# Mutating an antibody Fv against a nuclear transport factor 2 family protein

The target is a nuclear transport factor 2 family protein from a Rhodospirillaceae bacterium.

Target sequence: MSDNKFKMVDGLDQPVSDYLAIMQCLNQYCHVVDRGSVEQIVAMFTDDAVLLTTYQNNDGFGGKFEGRAAIRTWYEDYDRDVRAGRRHRRHKISVPFITIDGETATSVCYLDSSTVLESANTLQVSSGRYDDKLVKSDGTWLFQERVINIHHVHQVEAFDELG

Starting Fv, numbered sequentially along each chain: VH: QVQLQQPGSELVRPGASVKLSCKASGYDIDSFGLHWVKQRPGQGLEWIGNILSWLDKINYNEKFKRKATLTVDTSSNTAYMELSSLTSEDSAVYFCTVINKGYWGQGTSVTVSS VL: DVVMTQTPLSLPVSLGDQASISCRSSQSLLHINGLSLLHWYLQKPGQSPKLLIYKITNRASGVPDRFSGSGSGTDFTLKISRVEAEDLGVYFCSQQGELPVTFGGGTKLEIK

Predicted starting complex, target first:
């Protein structure tokens, strides 16, 4: 059972460098998922991390994946089925809401992504949310849990481009 | 080996309720969505809804929103569907399934008779 | 709701024949990931449905290669190259990309 109540916080009560490092981790994921290798993506997760994915509350496109091996398989399928045949892939996130407790943290941010489907020359846009648990391991923040929940997807005809 | 165990049959009276069980073995029930499907004799398949335990989210087919209530008990690895205000139109076989992985229970035959 | 229309409703065959079953959706099943969650099931009397083909073309584990799926958009086909006795039963297509999940009405594959 989930708790939908929002927990208020009183500003930044942990080192600013940890907030910035977590923000950089979240930003790096966006670039790696757009342009990086599956191995680079998986390296952002702890060995026993959990990835949870859903699309418009439909589990046909995802589920729960435990450990790097299962997560790697999911991103290999993503690379084959979702990345292929697209250009200008862009994942964009909101400024995250971060709570830090020593060497662990949580983060919530909104996701907006876009891509052009080459086969149809159409713009695809999606919106969703990342809910994350992170741990600091050997000076680096890694995902211990990442929940990817895609709320909306739209296909739009691309505007005619000059050139 | 993944199995979804359902009782074979239920005989119930009109107007009553019944709670159907679906016990998972071979995997953790909160790892995938658990779906329920209705099949009346000689007829096609109707999706009732699913429960996504890791998100605490339940989706219902609008046709069944006031008929069915879905729950999961992760400690016993068991899903439940309660059907209320039973009528003869509720007489059917009800399957639980991890539908996108192809795991299906054997179905519970519910007979509503006066 | 996405309506799935199967034809034929009944398909009498002789063993060894090729069989072809059509499934048409009321809207395109092509989704954001380039995937179409269009699946095929076989149900034998007194049994639960058994997954044969997932995502249009992929055979589930243990399904013989005489089964093949094809199609795109709104039109999908299941083919059986050489019907065997174990293939008899009712075939259903299903779309699972939009909620509610919906099924075709079924095609009964039976001996002439």
């Amino acid at each position: 059972m989930s708790d939908n109540k929002f927990k208020m916080v009183d500003g930044l009560d942990q080192p600013v460098s940890d907030y910035l490092a977590i923000m950089q981790c979240l930003n790096q994921y966006c670039h790696v998922v757009d342009r990086g290798s599956v191995e680079q993506i998986v390296a952002m997760f702890t060995d026993d991390a959990v990835l949870l994915t859903t699309y418009q509350n439909n589990d046909g496109f995802g589920g729960k994946f435990e450990g790097r091996a299962a997560i790697r398989t999911w991103y290999e399928d993503y690379d084959r089925d979702v990345r292929a045949g697209r250009r200008h892939r862009r994942h964009k996130i909101s400024v995250p809401f971060i709570t830090i407790d020593g060497e662990t943290a949580t983060s919530v941010c909104y996701l907006d992504s876009s891509t052009v489907l080459e086969s149809a020359n159409t713009l695809q846009v999606s919106s969703g949310r990342y809910d994350d648990k992170l741990v600091k391991s050997d000076g680096t923040w890694l995902f211990q849990e990442r929940v990817i929940n895609i709320h909306h997807v739209h296909q739009v005809e691309a505007f005619d481009e000059l050139g | 080996q993944v199995q979804l165990q359902q009782p074979g049959s239920e005989l119930v009276r009109p107007g009553a309720s019944v709670k159907l069980s679906c016990k998972a073995s071979g995997y953790d029930i909160d790892s995938f969505g658990l779906h329920w499907v209705k099949q009346r004799p000689g007829q096609g398949l109707e999706w009732i809804g699913n429960i996504l335990s890791w998100l605490d989210k339940i989706n219902y087919n609008e046709k069944f929103k006031r008929k069915a209530t879905l729950t999961v008990d992760t400690s016993s690895n068991t899903a439940y569907m309660e059907l209320s205000s039973l009528t003869s139109e509720d007489s059917a076989v009800y399957f639980c399934t991890v539908i996108n992985k192809g795991y299906w229970g054997q179905g519970t035959s519910v007979t509503v008779s006066s | 709701d996405v309506v799935m229309t199967q034809t034929p409703l009944s398909l009498p065959v002789s063993l060894g024949d090729q069989a072809s079953i059509s499934c048409r959706s009321s809207q395109s099943l092509l989704h954001i990931n380039g995937l179409s969650l269009l699946h095929w099931y076989l149900q034998k009397p007194g049994q639960s449905p058994k997954l044969l083909i997932y995502k249009i073309t992929n055979r589930a584990s243990g399904v013989p290669d005489r089964f093949s799926g094809s199609g795109s958009g709104t039109d999908f086909t299941l083919k059986i190259s050489r019907v065997e006795a174990e293939d008899l039963g009712v075939y259903f297509c299903s779309q699972q990309g939009e909620l509610p999940v919906t099924f075709g009405g079924g095609t009964k594959l039976e001996i002439k």

Every structure and binding change here is a computational prediction, not an experimental observation.

## The heavy-chain loops and light-chain CDR-L1

Design 1: what do heavy-chain D56N and light-chain L37A do?

Prediction: binding is about the same, so the starting design remains the incumbent. Light-chain L37 rests on target G60 and F61, while alanine makes no lasting contact. Heavy-chain D56 only grazes the target to begin with. The pose shifts, trading hydrogen bonds to target D59 for packing on G62, K64 and F65, which may even things out.

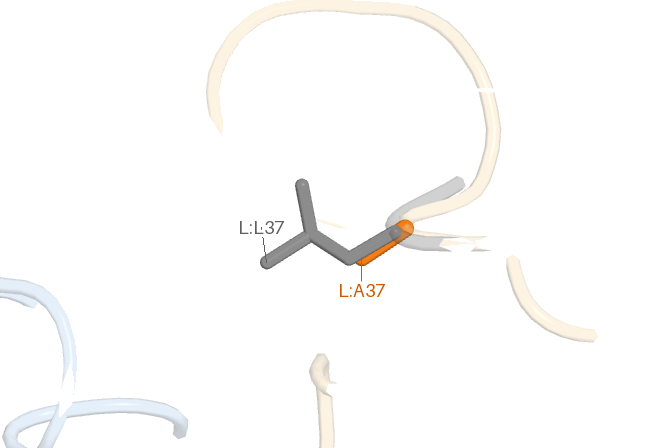
Light-chain L37A, with the old binder laid onto the new pose, shows the old side chain in gray and the new in orange; target residues, blue elsewhere, are too distant to draw. The close-ups each come from a single predicted structure, whose polar contacts are dashed; the description keeps to bonds found in a majority of the models.

Design 2: how do two lysines, heavy-chain S31K and N50K, fare?

Prediction: the design scores far below the incumbent. Heavy-chain S31 shares a backbone hydrogen bond with target K64, and heavy-chain N50 brushes target D59. The mutant cannot be placed reliably, so repulsion between its K31 and target K64 is only a guess.

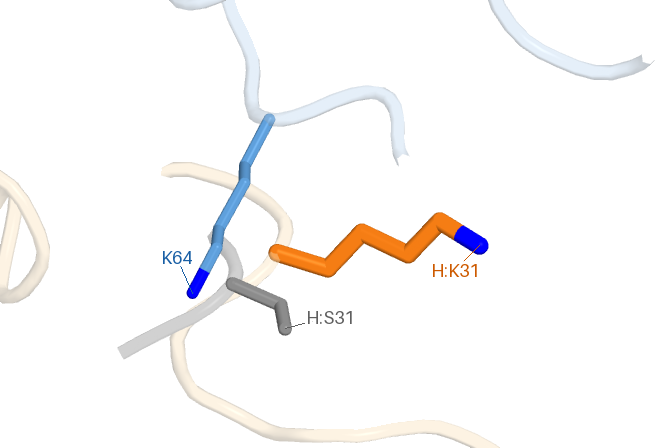
Heavy-chain S31K is shown beside target K64.

Design 3: what about heavy-chain W54Y with light-chain N33A?

Prediction: this is expected to be a stronger binder, and it becomes the incumbent. Tyrosine keeps tryptophan's packing on target L52 and G63 and adds K64. Alanine keeps target V82 but lets go of F61, while neighboring light-chain G34 gains a backbone hydrogen bond to target R86. Either smaller side chain may fit more easily.

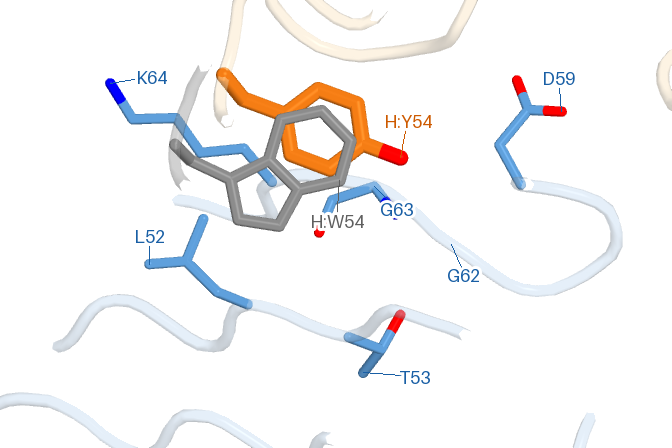
Heavy-chain W54Y sits among target L52, G63 and K64.

Design 4: what follows from heavy-chain F32S and light-chain L30T?

Prediction: the design scores about level with the incumbent and is not kept. Heavy-chain F32 lies against target F65, and light-chain L30 against target H154 and Q155. Their small polar replacements only skim the surface, suggesting that this packing contributes little here.

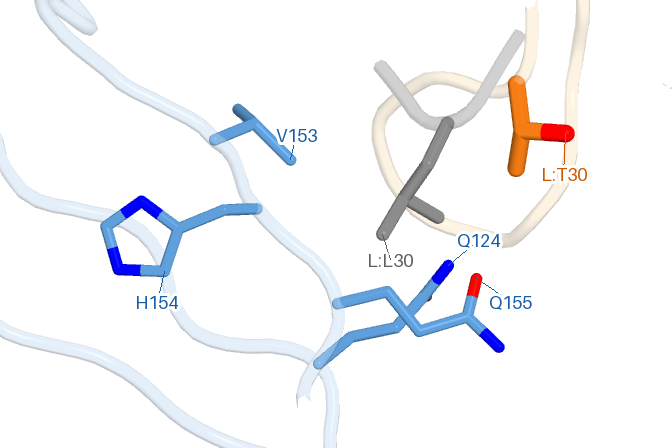
Light-chain L30T appears with target Q124, V153, H154 and Q155.

Design 5: what happens with two neighboring mutations, light-chain H31F and I32Y?

Prediction: binding is expected to be far stronger, and both are carried forward. Where histidine makes only glancing contact, phenylalanine settles against target Y55, G60 and F61 and forms a backbone hydrogen bond to Q124. Tyrosine retains isoleucine's contacts with target Y55 and I150 and extends to S126 and V153. Together, the rings probably fill this largely hydrophobic patch more completely.

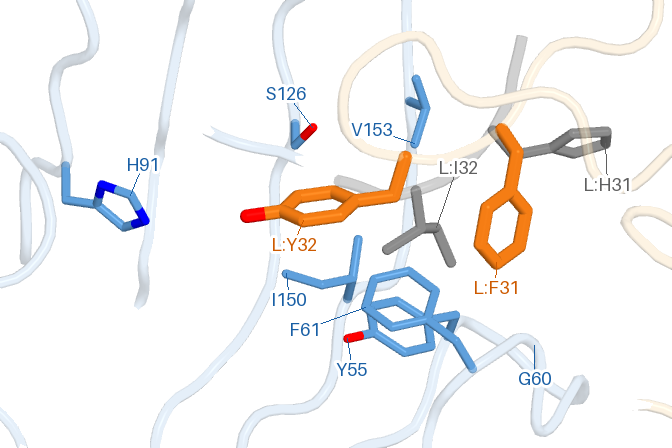
Light-chain H31F and I32Y face target Y55, G60, F61, S126, I150 and V153.

## Around the target's Q56–G62 loop

Design 6: how do light-chain L30V and G97F compare?

Prediction: the pair scores below the incumbent. Valine loosens leucine's packing on target V153 and Q155. Phenylalanine keeps glycine's backbone hydrogen bond to target N58 but adds no packing. Heavy-chain N59 and N100 lose their bonds to the target backbone at N57 and G60, and new bonds from light-chain Q96 apparently do not compensate.

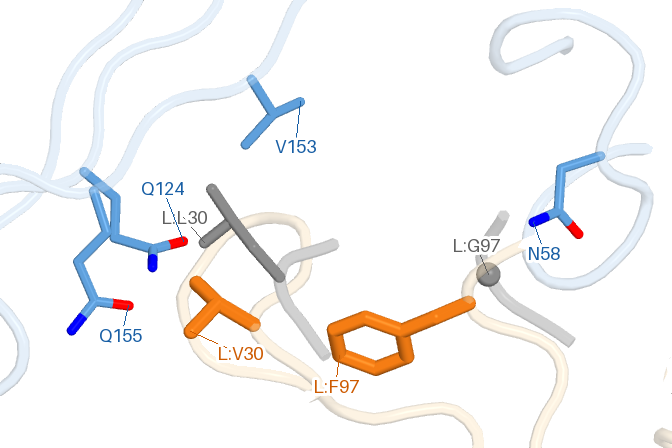
Light-chain L30V and G97F are drawn with target N58, Q124, V153 and Q155.

Design 7: what do two tyrosines, heavy-chain F32Y and L52Y, bring?

Prediction: this design is expected to bind worse. Heavy-chain Y32 loses the packing on target F65. Heavy-chain Y52 goes beyond leucine's contact with target D59, touching N57, N58 and D59 and hydrogen-bonding to their backbone. The contacts do not readily explain the decline, since design 4 gives up F65 without evident cost.

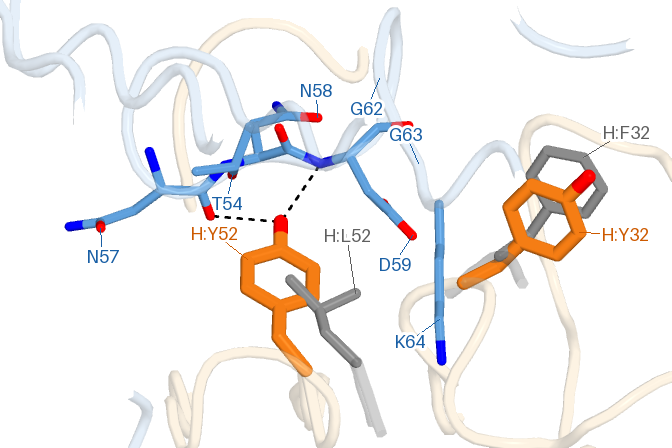
Heavy-chain F32Y and L52Y are shown with target N57, N58, D59 and G62.

## CDR-H2 and the patch around target Y55

Design 8: what is the effect of heavy-chain Y54Q plus light-chain Y32F?

Prediction: the design scores far below the incumbent. Glutamine gives up tyrosine's packing on target L52, G63 and K64, and the salt bridge from heavy-chain D30 to target K64 disappears. Light-chain F32, lacking the hydroxyl, keeps target Y55 and I150 and gains F61, but loses S126 and V153. Either site could be responsible.

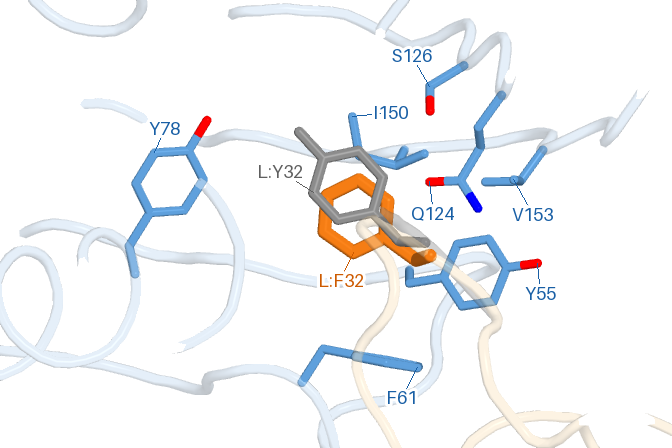
Light-chain Y32F is seen with target Y55, F61, S126, I150 and V153.

Design 9: where do heavy-chain L52H and light-chain A33Y lead?

Prediction: this is expected to be a much weaker binder. Histidine adds a hydrogen bond to target D59, and tyrosine reaches beyond target V82 to Y55 and I150. However, light-chain F31 comes off target Y55 and F61, and light-chain positions 31 and 33 both lose backbone bonds to target Q124. The new ring may crowd out its neighbor.

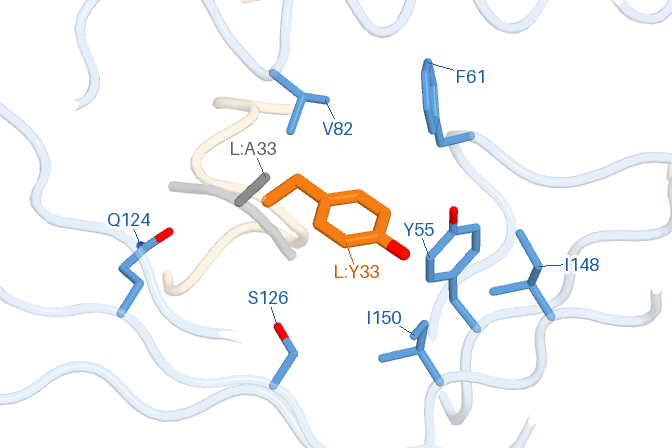
Light-chain A33Y appears among target Y55, F61, V82, Q124 and I150.

Design 10: what if the light-chain reversion Y32I comes with light-chain S36N?

Prediction: modelled binding is weaker. Isoleucine merely grazes target Q124, whereas tyrosine covers Y55, S126, I150 and V153. Light-chain position 36 has no stable target contact either way, making the lost ring the likelier cause, though S36N could alter the loop's shape.

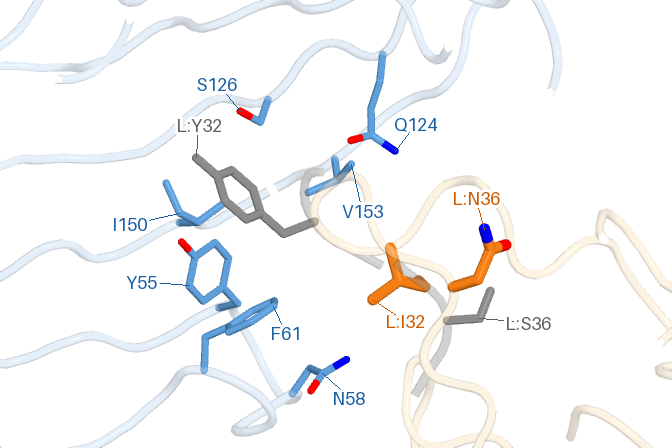
Light-chain Y32I and S36N are pictured with target Y55, Q124, S126, I150 and V153.

Design 11: how does heavy-chain N50K do alongside light-chain F31L?

Prediction: the pair is expected to bind far worse. Leucine meets target Q155 instead of phenylalanine's partners Y55, G60 and F61, and the backbone bond to Q124 goes. Lysine, like asparagine, only brushes target D59 and forms no salt bridge. Lost aromatic packing is a plausible cause, but N50K also appears in design 2 and may share the blame.

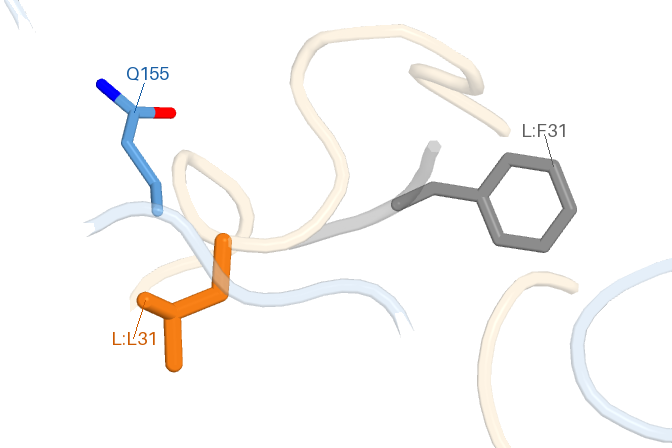
Light-chain F31L is shown near target Q155, with the old binder laid onto the new pose.

## Along target T54 to G62

Design 12: what comes of heavy-chain L55G and light-chain L37I?

Prediction: computed binding is far weaker. Heavy-chain L55 leans on target T54 and light-chain L37 on target G60, and neither replacement holds a contact. Heavy-chain Y54 also slides from target L52 and K64 toward T54. Because design 1 tolerates light-chain L37A, albeit in a different background, suspicion falls on the glycine, which may loosen CDR-H2.

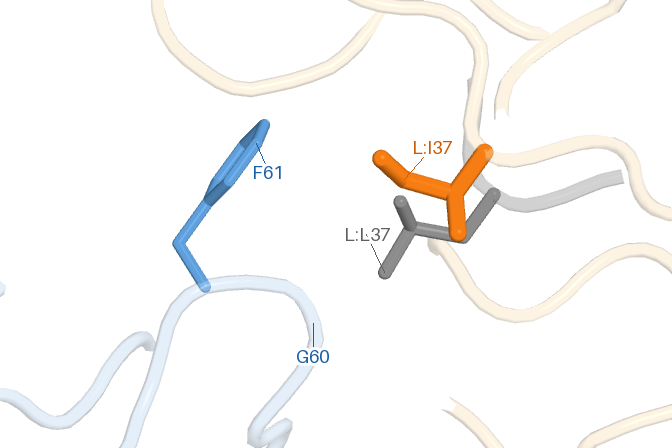
Light-chain L37I is drawn beside target G60 and F61.

Design 13: what about heavy-chain L52H together with heavy-chain N59L?

Prediction: the design scores far below the incumbent. Histidine sits on target G60 and G62 rather than D59. The leucine at heavy-chain position 59 cannot make asparagine's hydrogen bond to the target N57 backbone, and lies against charged target D59 instead. That aspartate loses its bond from heavy-chain H35, suggesting a disrupted polar network.

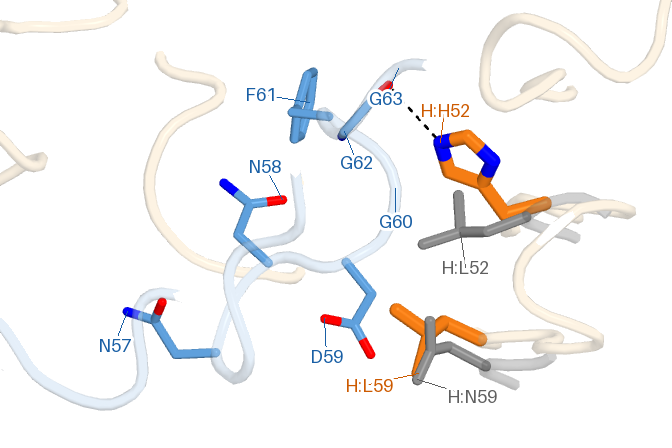
Heavy-chain L52H and N59L are shown along target N57 through G63.

Design 14: what do heavy-chain N100Q and light-chain N58F change?

Prediction: the design is expected to bind better, and it becomes the incumbent. Heavy-chain N100 hydrogen-bonds to the backbone of target G60. Glutamine, one carbon longer, bonds to the backbone of target G62 and also rests against F61. Light-chain position 58 goes from no stable contact to grazing target D81, and light-chain Y32 gains target Y78. Glutamine offers the more direct explanation, but is not tested alone.

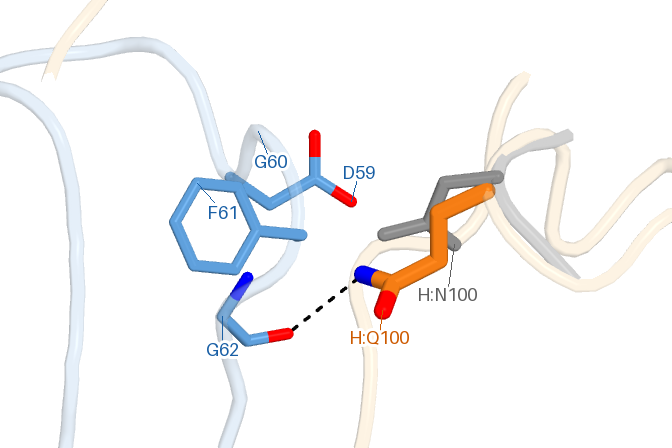
Heavy-chain N100Q appears with target D59, G60, F61 and G62.

## The whole interface

Design 14 is the best overall and is predicted to bind far better than the start. It carries heavy-chain W54Y and N100Q with light-chain H31F, I32Y, N33A and N58F.

Final sequence: VH: QVQLQQPGSELVRPGASVKLSCKASGYDIDSFGLHWVKQRPGQGLEWIGNILSYLDKINYNEKFKRKATLTVDTSSNTAYMELSSLTSEDSAVYFCTVIQKGYWGQGTSVTVSS VL: DVVMTQTPLSLPVSLGDQASISCRSSQSLLFYAGLSLLHWYLQKPGQSPKLLIYKITFRASGVPDRFSGSGSGTDFTLKISRVEAEDLGVYFCSQQGELPVTFGGGTKLEIK

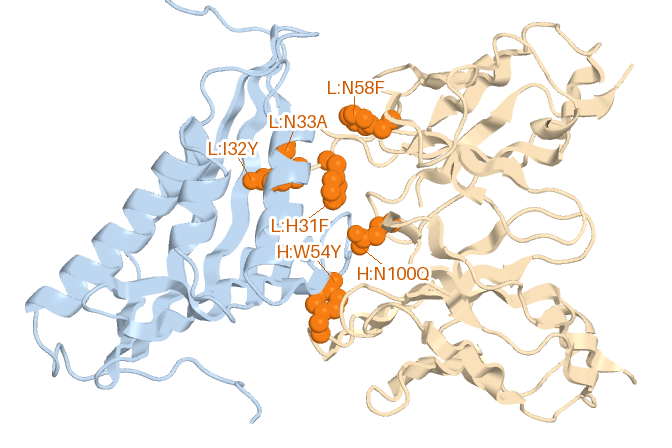
The final complex shows the target in pale blue, the binder in pale orange and the side chains that differ from the start as orange spheres.

Because the mutations come in pairs, preferences at single positions are inferences. The predictions most clearly favor aromatic light-chain F31 and Y32 over the hydrophobic patch of target Y55, F61 and I150. Beside them, small light-chain A33 and G34 offer backbone hydrogen bonds to target R86 and Q124.

On the heavy chain, they favor tyrosine at 54 against target L52, G63 and K64, with leucine at 55 on target T54. The target's Q56–G62 loop suits polar partners: heavy-chain H35, N59 and Q100. Two salt bridges persist from the start, joining heavy-chain D30 to target K64 and light-chain K55 to target D81.

The predictions disfavor designs with lysine at heavy-chain 50, rings at heavy-chain 52 or light-chain 33 and 97, or the ring removed from light-chain 31, light-chain 32 or heavy-chain 54. Added bulk seems to pay when it fills the hydrophobic patch without displacing its neighbors.